A phenylalanine projects from a helix of the target, a tetratricopeptide repeat protein 21A/21B C-terminal ARM domain-containing protein from Strongyloidea, and marks a largely hydrophobic site bordered by charged residues. A 73-residue minibinder was mutated against this site, each design being compared with its parent, the best sequence so far. All structures and binding outcomes described here were predicted computationally, and none was measured.

Target sequence: MGVKDLTIFQSSIKAFEFLGYLREREQKFNDAAANYDDAWKLSRMRNPSIGYKLAYNLLKCKRLFDCIEVCHHVLKLYPTYPKIKKEIMDKARLSIRS

Starting binder: MNLSREELERLVRALLDALGRKAADNPYFMGVYNRLAAAFERYKASMSIEDKRELQEIIDGLIRDYEAFKAAQ

A model of the two together, with the target as the first chain:
């Protein structure tokens, strides 16, 4: 009963990720970010893979300050998380300055 | 660890929208769409725990099937 409920809850997080992925494939980056944001918050902002996907889509739809905020949160918990600084946060900072 | 009512409804509406866009060309997505839509109507009418669980189990099945499909690639 409790184990089944936990499994269903984890599937719901994965369902929001799935929806985010589908919208991302359709190049609907703002919609993708909204779905990844739901997954991110349901995972209590502790899943760096979801944080990365959210930040990527925020960058792609030019929500640059939101993007950087997510990157900071991931790096606060996982200071060496691969690629998020170079591939996302630095690009967002450059876009703000340009 | 359960979704709030609002979170579940938002997820189901988003899934129906995505599945509906793909259903015409894919019998699997059509099947899930139809089951999810019917279960959602029952849940909205009853607000019962049983109907909520059915929604969640349909979603779980979709995700398990998707993960199995990915693993077979």
């Amino acid at each position: 009963m409790g184990v089944k409920d936990l499994t269903i809850f984890q599937s719901s997080i994965k369902a929001f990720e799935f929806l985010g992925y589908l919208r991302e494939r359709e190049q609907k980056f703002n919609d993708a970010a909204a779905n990844y944001d739901d997954a991110w918050k349901l995972s209590r902002m502790r899943n760096p893979s979801i944080g990365y996907k959210l930040a990527y889509n925020l960058l792609k739809c030019k929500r640059l300050f939101d993007c950087i905020e997510v990157c900071h949160h991931v790096l606060k918990l996982y200071p060496t998380y691969p690629k998020i600084k170079k591939e996302i946060m630095d690009k967002a900072r450059l876009s703000i300055r340009s | 660890m359960n979704l709030s009512r609002e979170e579940l409804e938002r997820l189901v509406r988003a899934l129906l929208d995505a599945l509906g866009r793909k259903a015409a060309d894919n019998p699997y997505f059509m099947g899930v769409y139809n089951r999810l839509a019917a279960a959602f109507e029952r849940y909205k009418a009853s607000m019962s725990i049983e109907d909520k669980r059915e929604l969640q189990e349909i979603i779980d099945g979709l995700i398990r099937d998707y993960e199995a499909f990915k693993a077979a690639q």

The binder met the site through helices 1 and 3. Below, residues belong to the binder unless assigned to the target.

The first design was L11I+A18L, both in helix 1. Leu11 had rested on target Ser12, Ala15 and Phe16, while Ala18 grazed target Leu19 and Leu22. The pair underperformed in silico. Ile11 traded target Ser12 for Leu19, Leu18 reached target Leu22, Arg23 and Glu26, and the binder shifted. The accompanying loss of packing by Met1, Leu3 and Gln56 may have outweighed these gains.

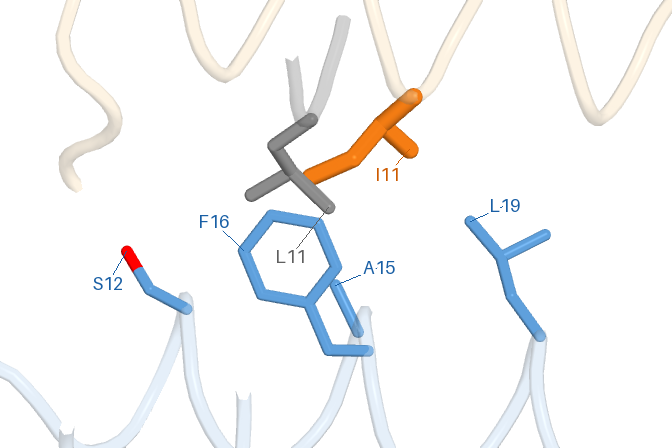
L11I beside target Ser12, Ala15, Phe16 and Leu19, with the old side chain gray, the new one orange and the target's residues blue. Dashes in these pictures mark polar contacts in a single prediction; the text goes by what most predictions agree on, which may be fewer bonds.

In A14R+E41R, the helix 1 alanine had touched target Leu19, whereas the helix 2 glutamate had no stable partner on the target. The calculation strongly favored this design, which became the parent. Arg14 still lay against target Leu19, but added a hydrogen bond to target Asn35 and a salt bridge to target Asp38. Arginine suits such a boundary, having an aliphatic stem and a charged tip. Since Arg41 stayed off the interface, Arg14 was the likelier cause, although it was not tested alone.

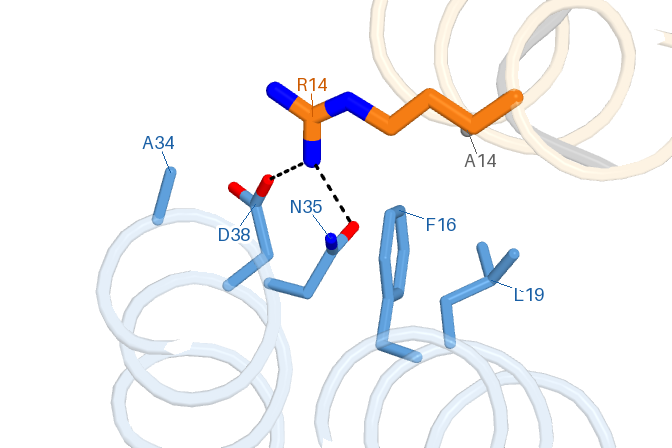
A14R with target Leu19, Asn35 and Asp38.

K22Q+Q56K+Y66W altered residues that had contacted target Leu22, Ile8 and Phe18, respectively. The result was expected to be a weaker binder. Trp66 spanned target Phe18 and Tyr21 and Lys56 stayed on target Ile8, but Gln22 only brushed target Glu26. Glu57 also lost its salt bridge to target Lys4, a possible cost that the larger ring did not appear to repay.

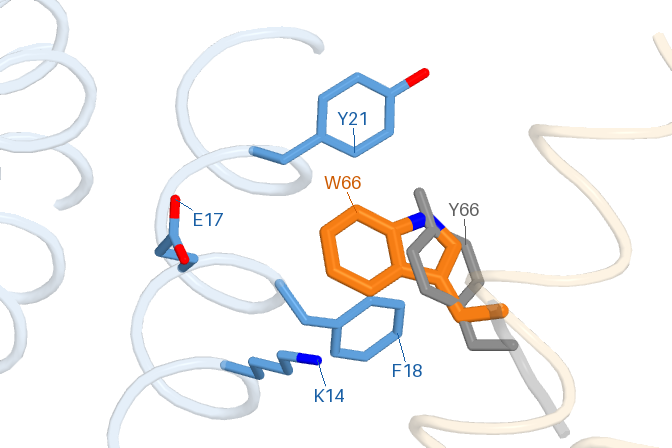
Y66W near target Phe18 and Tyr21.

E7A+R14M+D60T replaced Glu7, lightly touching target Phe16 and Leu42; Arg14, bonded to target Asn35 and Asp38; and Asp60, hydrogen-bonded to target Ser11. It was predicted to be highly deleterious. Thr60 preserved its hydrogen bond and Ala7 remained peripheral, while Met14 kept only the packing on target Leu19. This suggested that a hydrophobic stem could not make up for arginine's polar interactions.

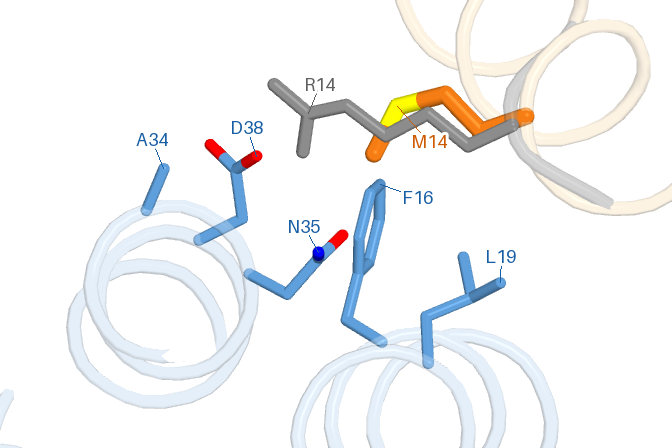
R14M alongside target Leu19, Asn35 and Asp38.

M1F+L3R+R14E changed the same arginine together with the N-terminal loop, where Met1 had met target Phe9 and Arg44, and Leu3 target Phe9 and Ser12. It underperformed severely in silico, and the binder could not be placed reliably. Repulsion between Glu14 and target Asp38 was plausible, but so was a penalty for putting a charge at position 3.

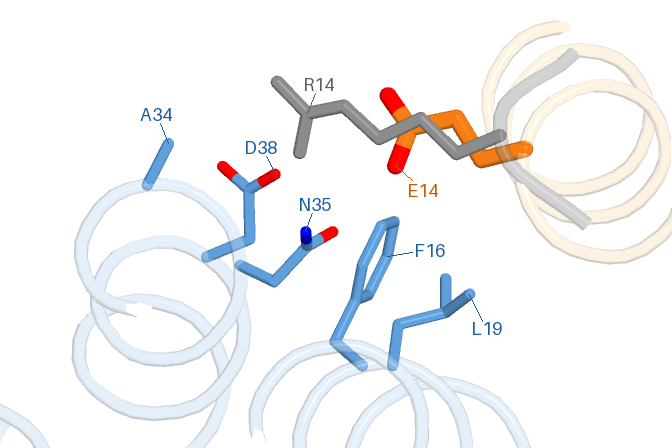
R14E and target Leu19, Asn35 and Asp38.

A45S+Q56R+D60L involved a helix 2 alanine outside the interface and two helix 3 residues, Gln56 on target Ile8 and Asp60 on target Ser11. The calculation heavily disfavored it and gave no trustworthy arrangement of the complex. Leucine's side chain cannot hydrogen-bond to the serine, which offered one explanation, though the companion mutations could not be excluded.

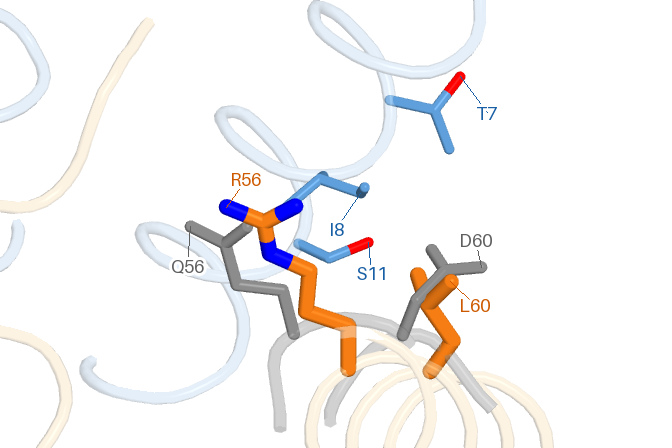
D60L and Q56R with target Thr7, Ile8 and Ser11.

Both residues mutated in R10T+R14S had formed salt bridges to target Asp38. A much weaker binder was expected, and its position on the target was uncertain. Short, neutral hydroxyl side chains presumably lacked the reach and charge to engage the aspartate.

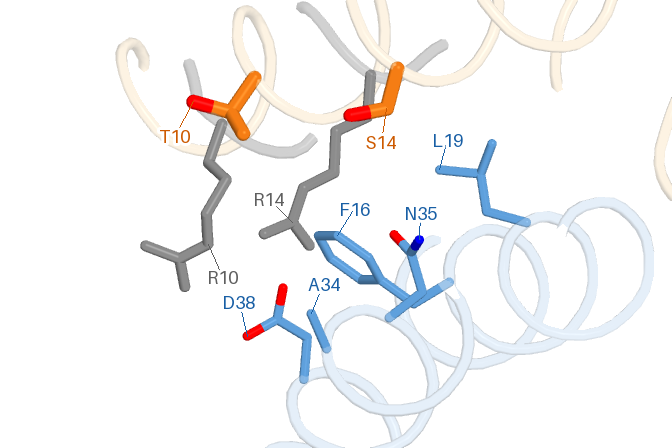
R14S and R10T with target Phe16, Leu19, Asn35 and Asp38.

R14Y+Y66F exchanged the arginine spanning target Leu19, Asn35 and Asp38, and the tyrosine lying on target Phe18. This combination was predicted to be strongly deleterious, with no dependable binding mode. Phe66 retained an aromatic ring, so suspicion fell mainly on Tyr14, which could not form a salt bridge.

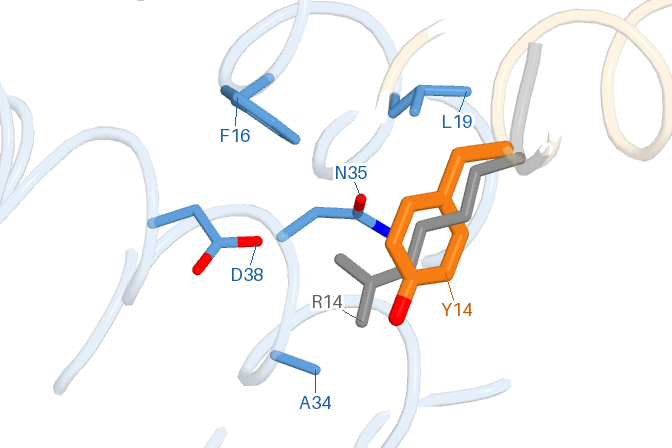
R14Y shown with target Leu19, Asn35 and Asp38.

M1E+R14K+I63F combined another substitution of that arginine with mutations of Met1, on target Phe9 and Arg44, and Ile63, nestled among target Ser11, Lys14, Ala15 and Phe18. In silico, it underperformed by a wide margin. In a shifted complex, binder Lys14 paired with target Asp38 but touched target Phe16 in place of Leu19 and Asn35, and Arg10 lost its salt bridge. Glu1 stayed on target Phe9, while Phe63 retained only target Lys14. Charge alone may have been insufficient at position 14, or the ring at 63 too bulky.

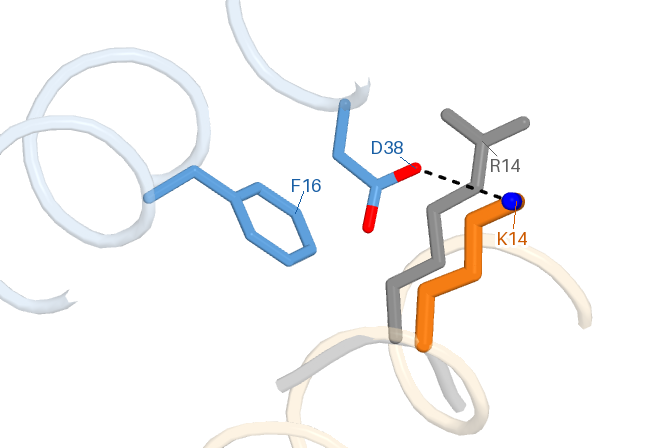
R14K with target Phe16 and Asp38, the old binder superimposed on the new pose.

N2S+K70P lay in the terminal loops, where Asn2 had skimmed target Phe9 and Lys70 had made no lasting target contact. The pair was predicted to be beneficial and was carried forward. Ser2 and Pro70 were no more engaged than their predecessors, so the contacts did not explain the gain.

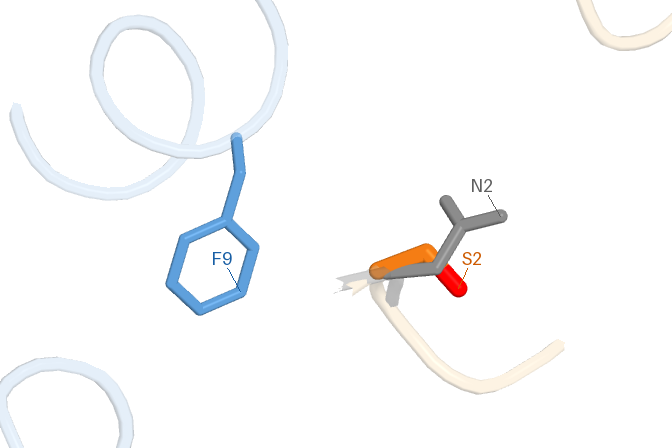
N2S near target Phe9.

Next came M1P+K22L+L62F. Met1 had leaned on target Phe9 and Lys22 on target Leu22, while Leu62 in helix 3 had no persistent contact. The calculation favored this design, making it the new parent. Pro1 stayed on target Phe9, Leu22 only grazed the target, and Phe62 reached target Phe18; Asp60 also gained packing against target Ile8. The new aromatic contact was a reasonable, though not isolated, source of the improvement.

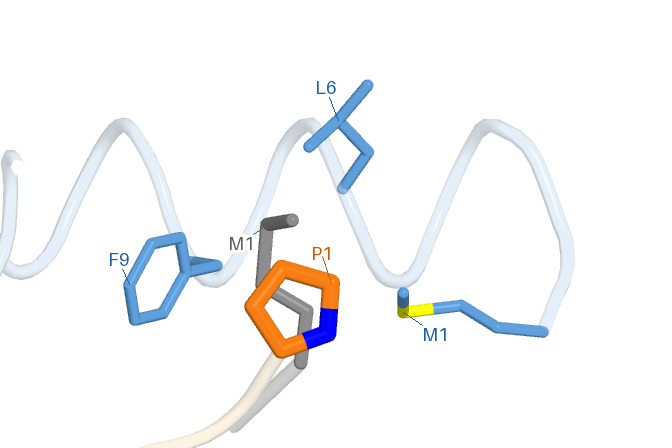
M1P beside target Met1, Leu6 and Phe9.

E7R+L22E+F62L changed Glu7, at the fringe of target Phe16 and Leu42; Leu22, at the fringe of target Phe18 and Leu22; and Phe62, on target Phe18. It was expected to be a far weaker binder. Although Arg7 settled against target Phe16 and Leu42 and paired with target Asp38, Glu22 lay near target Glu26 and Leu62 lost hold of the target. Charge repulsion and the missing ring probably both counted against it.

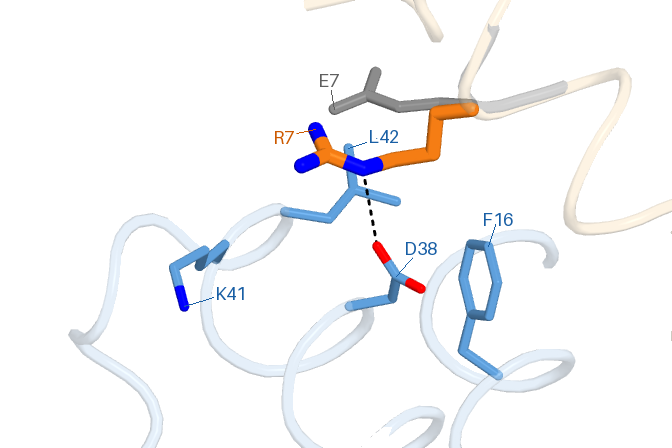
E7R among target Phe16, Asp38, Lys41 and Leu42.

E7R+L11I+Q56N altered the same peripheral glutamate, along with Leu11, on target Ser12, Ala15 and Phe16, and Gln56, on target Ile8. The design was strongly disfavored by the calculation. Ile11 and Asn56 kept those partners, and Arg7 lay across target Ser12, Phe16 and Leu42, but Leu3 came away from target Phe9, Ser12 and Leu42. Arg7 may have competed with Leu3 here; alternatively, β-branched Ile11 may have fitted poorly, since Leu3 had also lost packing in the first design.

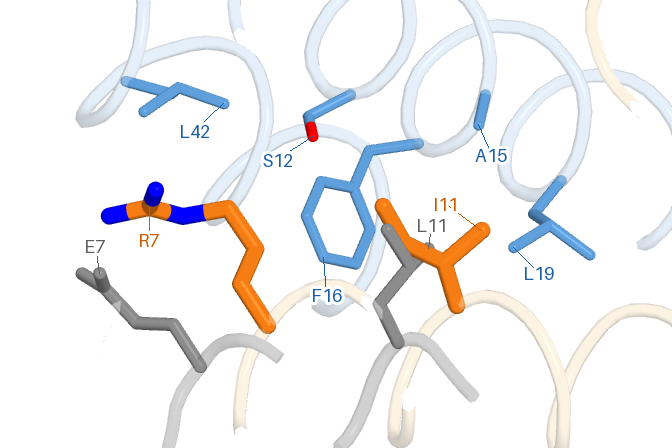
L11I and E7R with target Ser12, Ala15, Phe16 and Leu42.

In L15P+E67K, the leucine had covered target Phe18 and Leu19, and the glutamate had formed a salt bridge with target Lys14. The mutations were predicted to be very deleterious. The binder moved, bringing Pro15 to target Phe16 and Lys67 to target Phe18, and Pro1 and Leu3 lost contacts. Proline likely distorted helix 1, while the charge reversal removed a complementary pair.

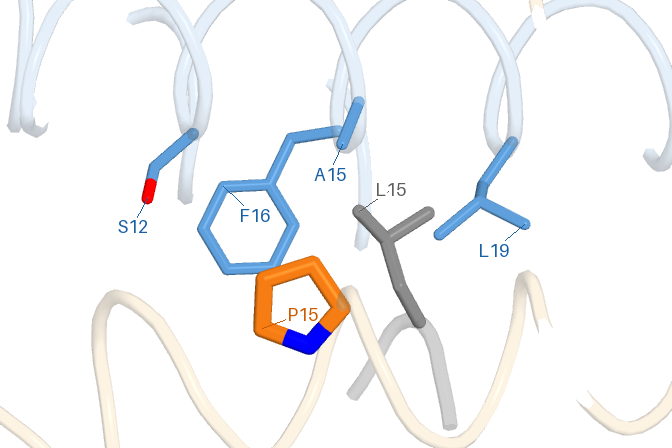
L15P with target Ser12, Ala15, Phe16 and Leu19, the old binder overlaid on the new pose.

E7R+R10F+L11F was confined to helix 1, replacing the marginal Glu7, the Arg10 paired with target Asp38, and the Leu11 seated on target Ser12, Ala15 and Phe16. It greatly underperformed its parent in silico. With the binder displaced, Phe10 found no steady partner and Phe11 met target Phe16, Asp38, Lys41 and Leu42. Arg7 hydrogen-bonded to the backbone of target Leu42 but approached the like-charged target Arg44. The lost salt bridge and added bulk at position 11 may have driven the rearrangement.

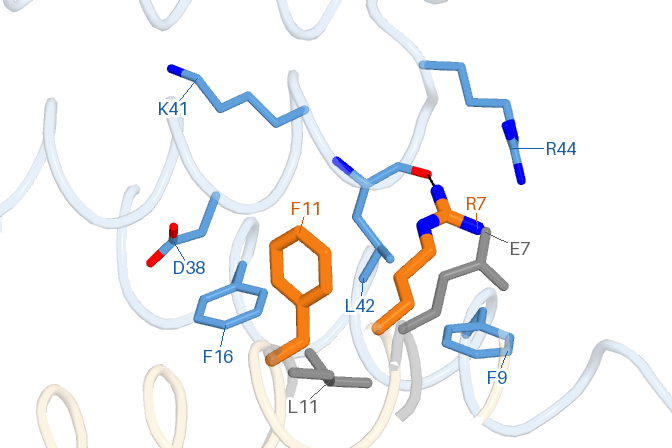
L11F and E7R with target Phe16, Asp38, Leu42 and Arg44, the old binder aligned to the new pose.

E57M+F62W affected helix 3, where Glu57 had paired with target Lys4 and Phe62 had contacted target Phe18. The calculation disfavored it sharply. Met57 merely brushed target Lys4 and Ile8, and although Trp62 stayed on target Phe18, Leu15 no longer did. Arg53 also left target Ile8, and Ile63 left target Ser11. Crowding by the indole may have compounded the loss of the salt bridge.

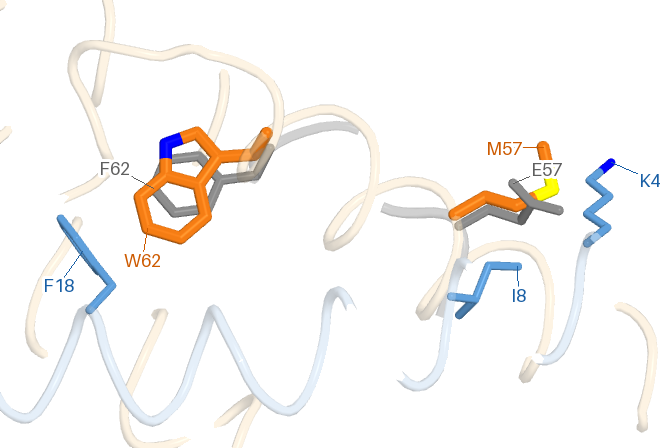
E57M and F62W with target Lys4, Ile8 and Phe18.

The best design overall therefore carried M1P+N2S+A14R+K22L+E41R+L62F+K70P. Its interface was modelled with confidence, and it was expected to be a much stronger binder than the starting sequence.

Final binder: PSLSREELERLVRRLLDALGRLAADNPYFMGVYNRLAAAFRRYKASMSIEDKRELQEIIDGFIRDYEAFPAAQ

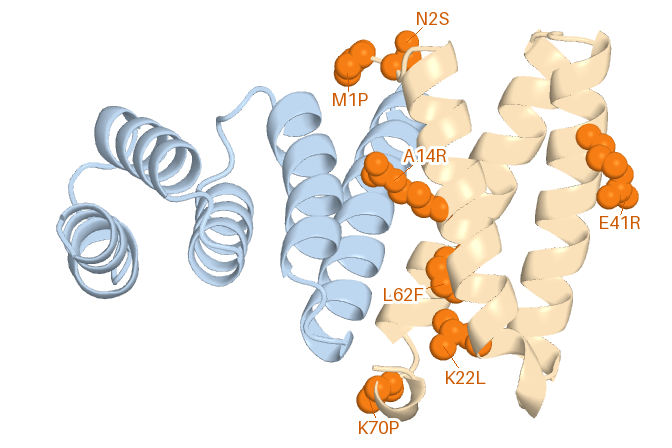
The final complex, with the target pale blue, the binder pale orange and side chains differing from the start as orange spheres.

Taken together, the predictions favored a hydrophobic center of moderate bulk: leucines at 3, 11 and 15 against target Phe9, Phe16, Phe18 and Leu19, isoleucine at 63 over target Ala15, and Phe62 and Tyr66 around target Phe18. At the rim they favored complementary polar groups, above all an arginine at 14 that crossed target Leu19 to reach Asn35 and Asp38, with Arg10 sharing the aspartate. Acidic residues at 57, 60 and 67 met target Lys4, Ser11 and Lys14. Because mutations were always combined, individual liabilities remained inferences, but the predictions argued against replacing Arg14 or Leu11, placing arginine at 7 or proline within helix 1, setting an acid near target Glu26, removing the polar partners of target Lys4, Ser11 and Lys14, or enlarging the rings at 62 and 66 to tryptophan.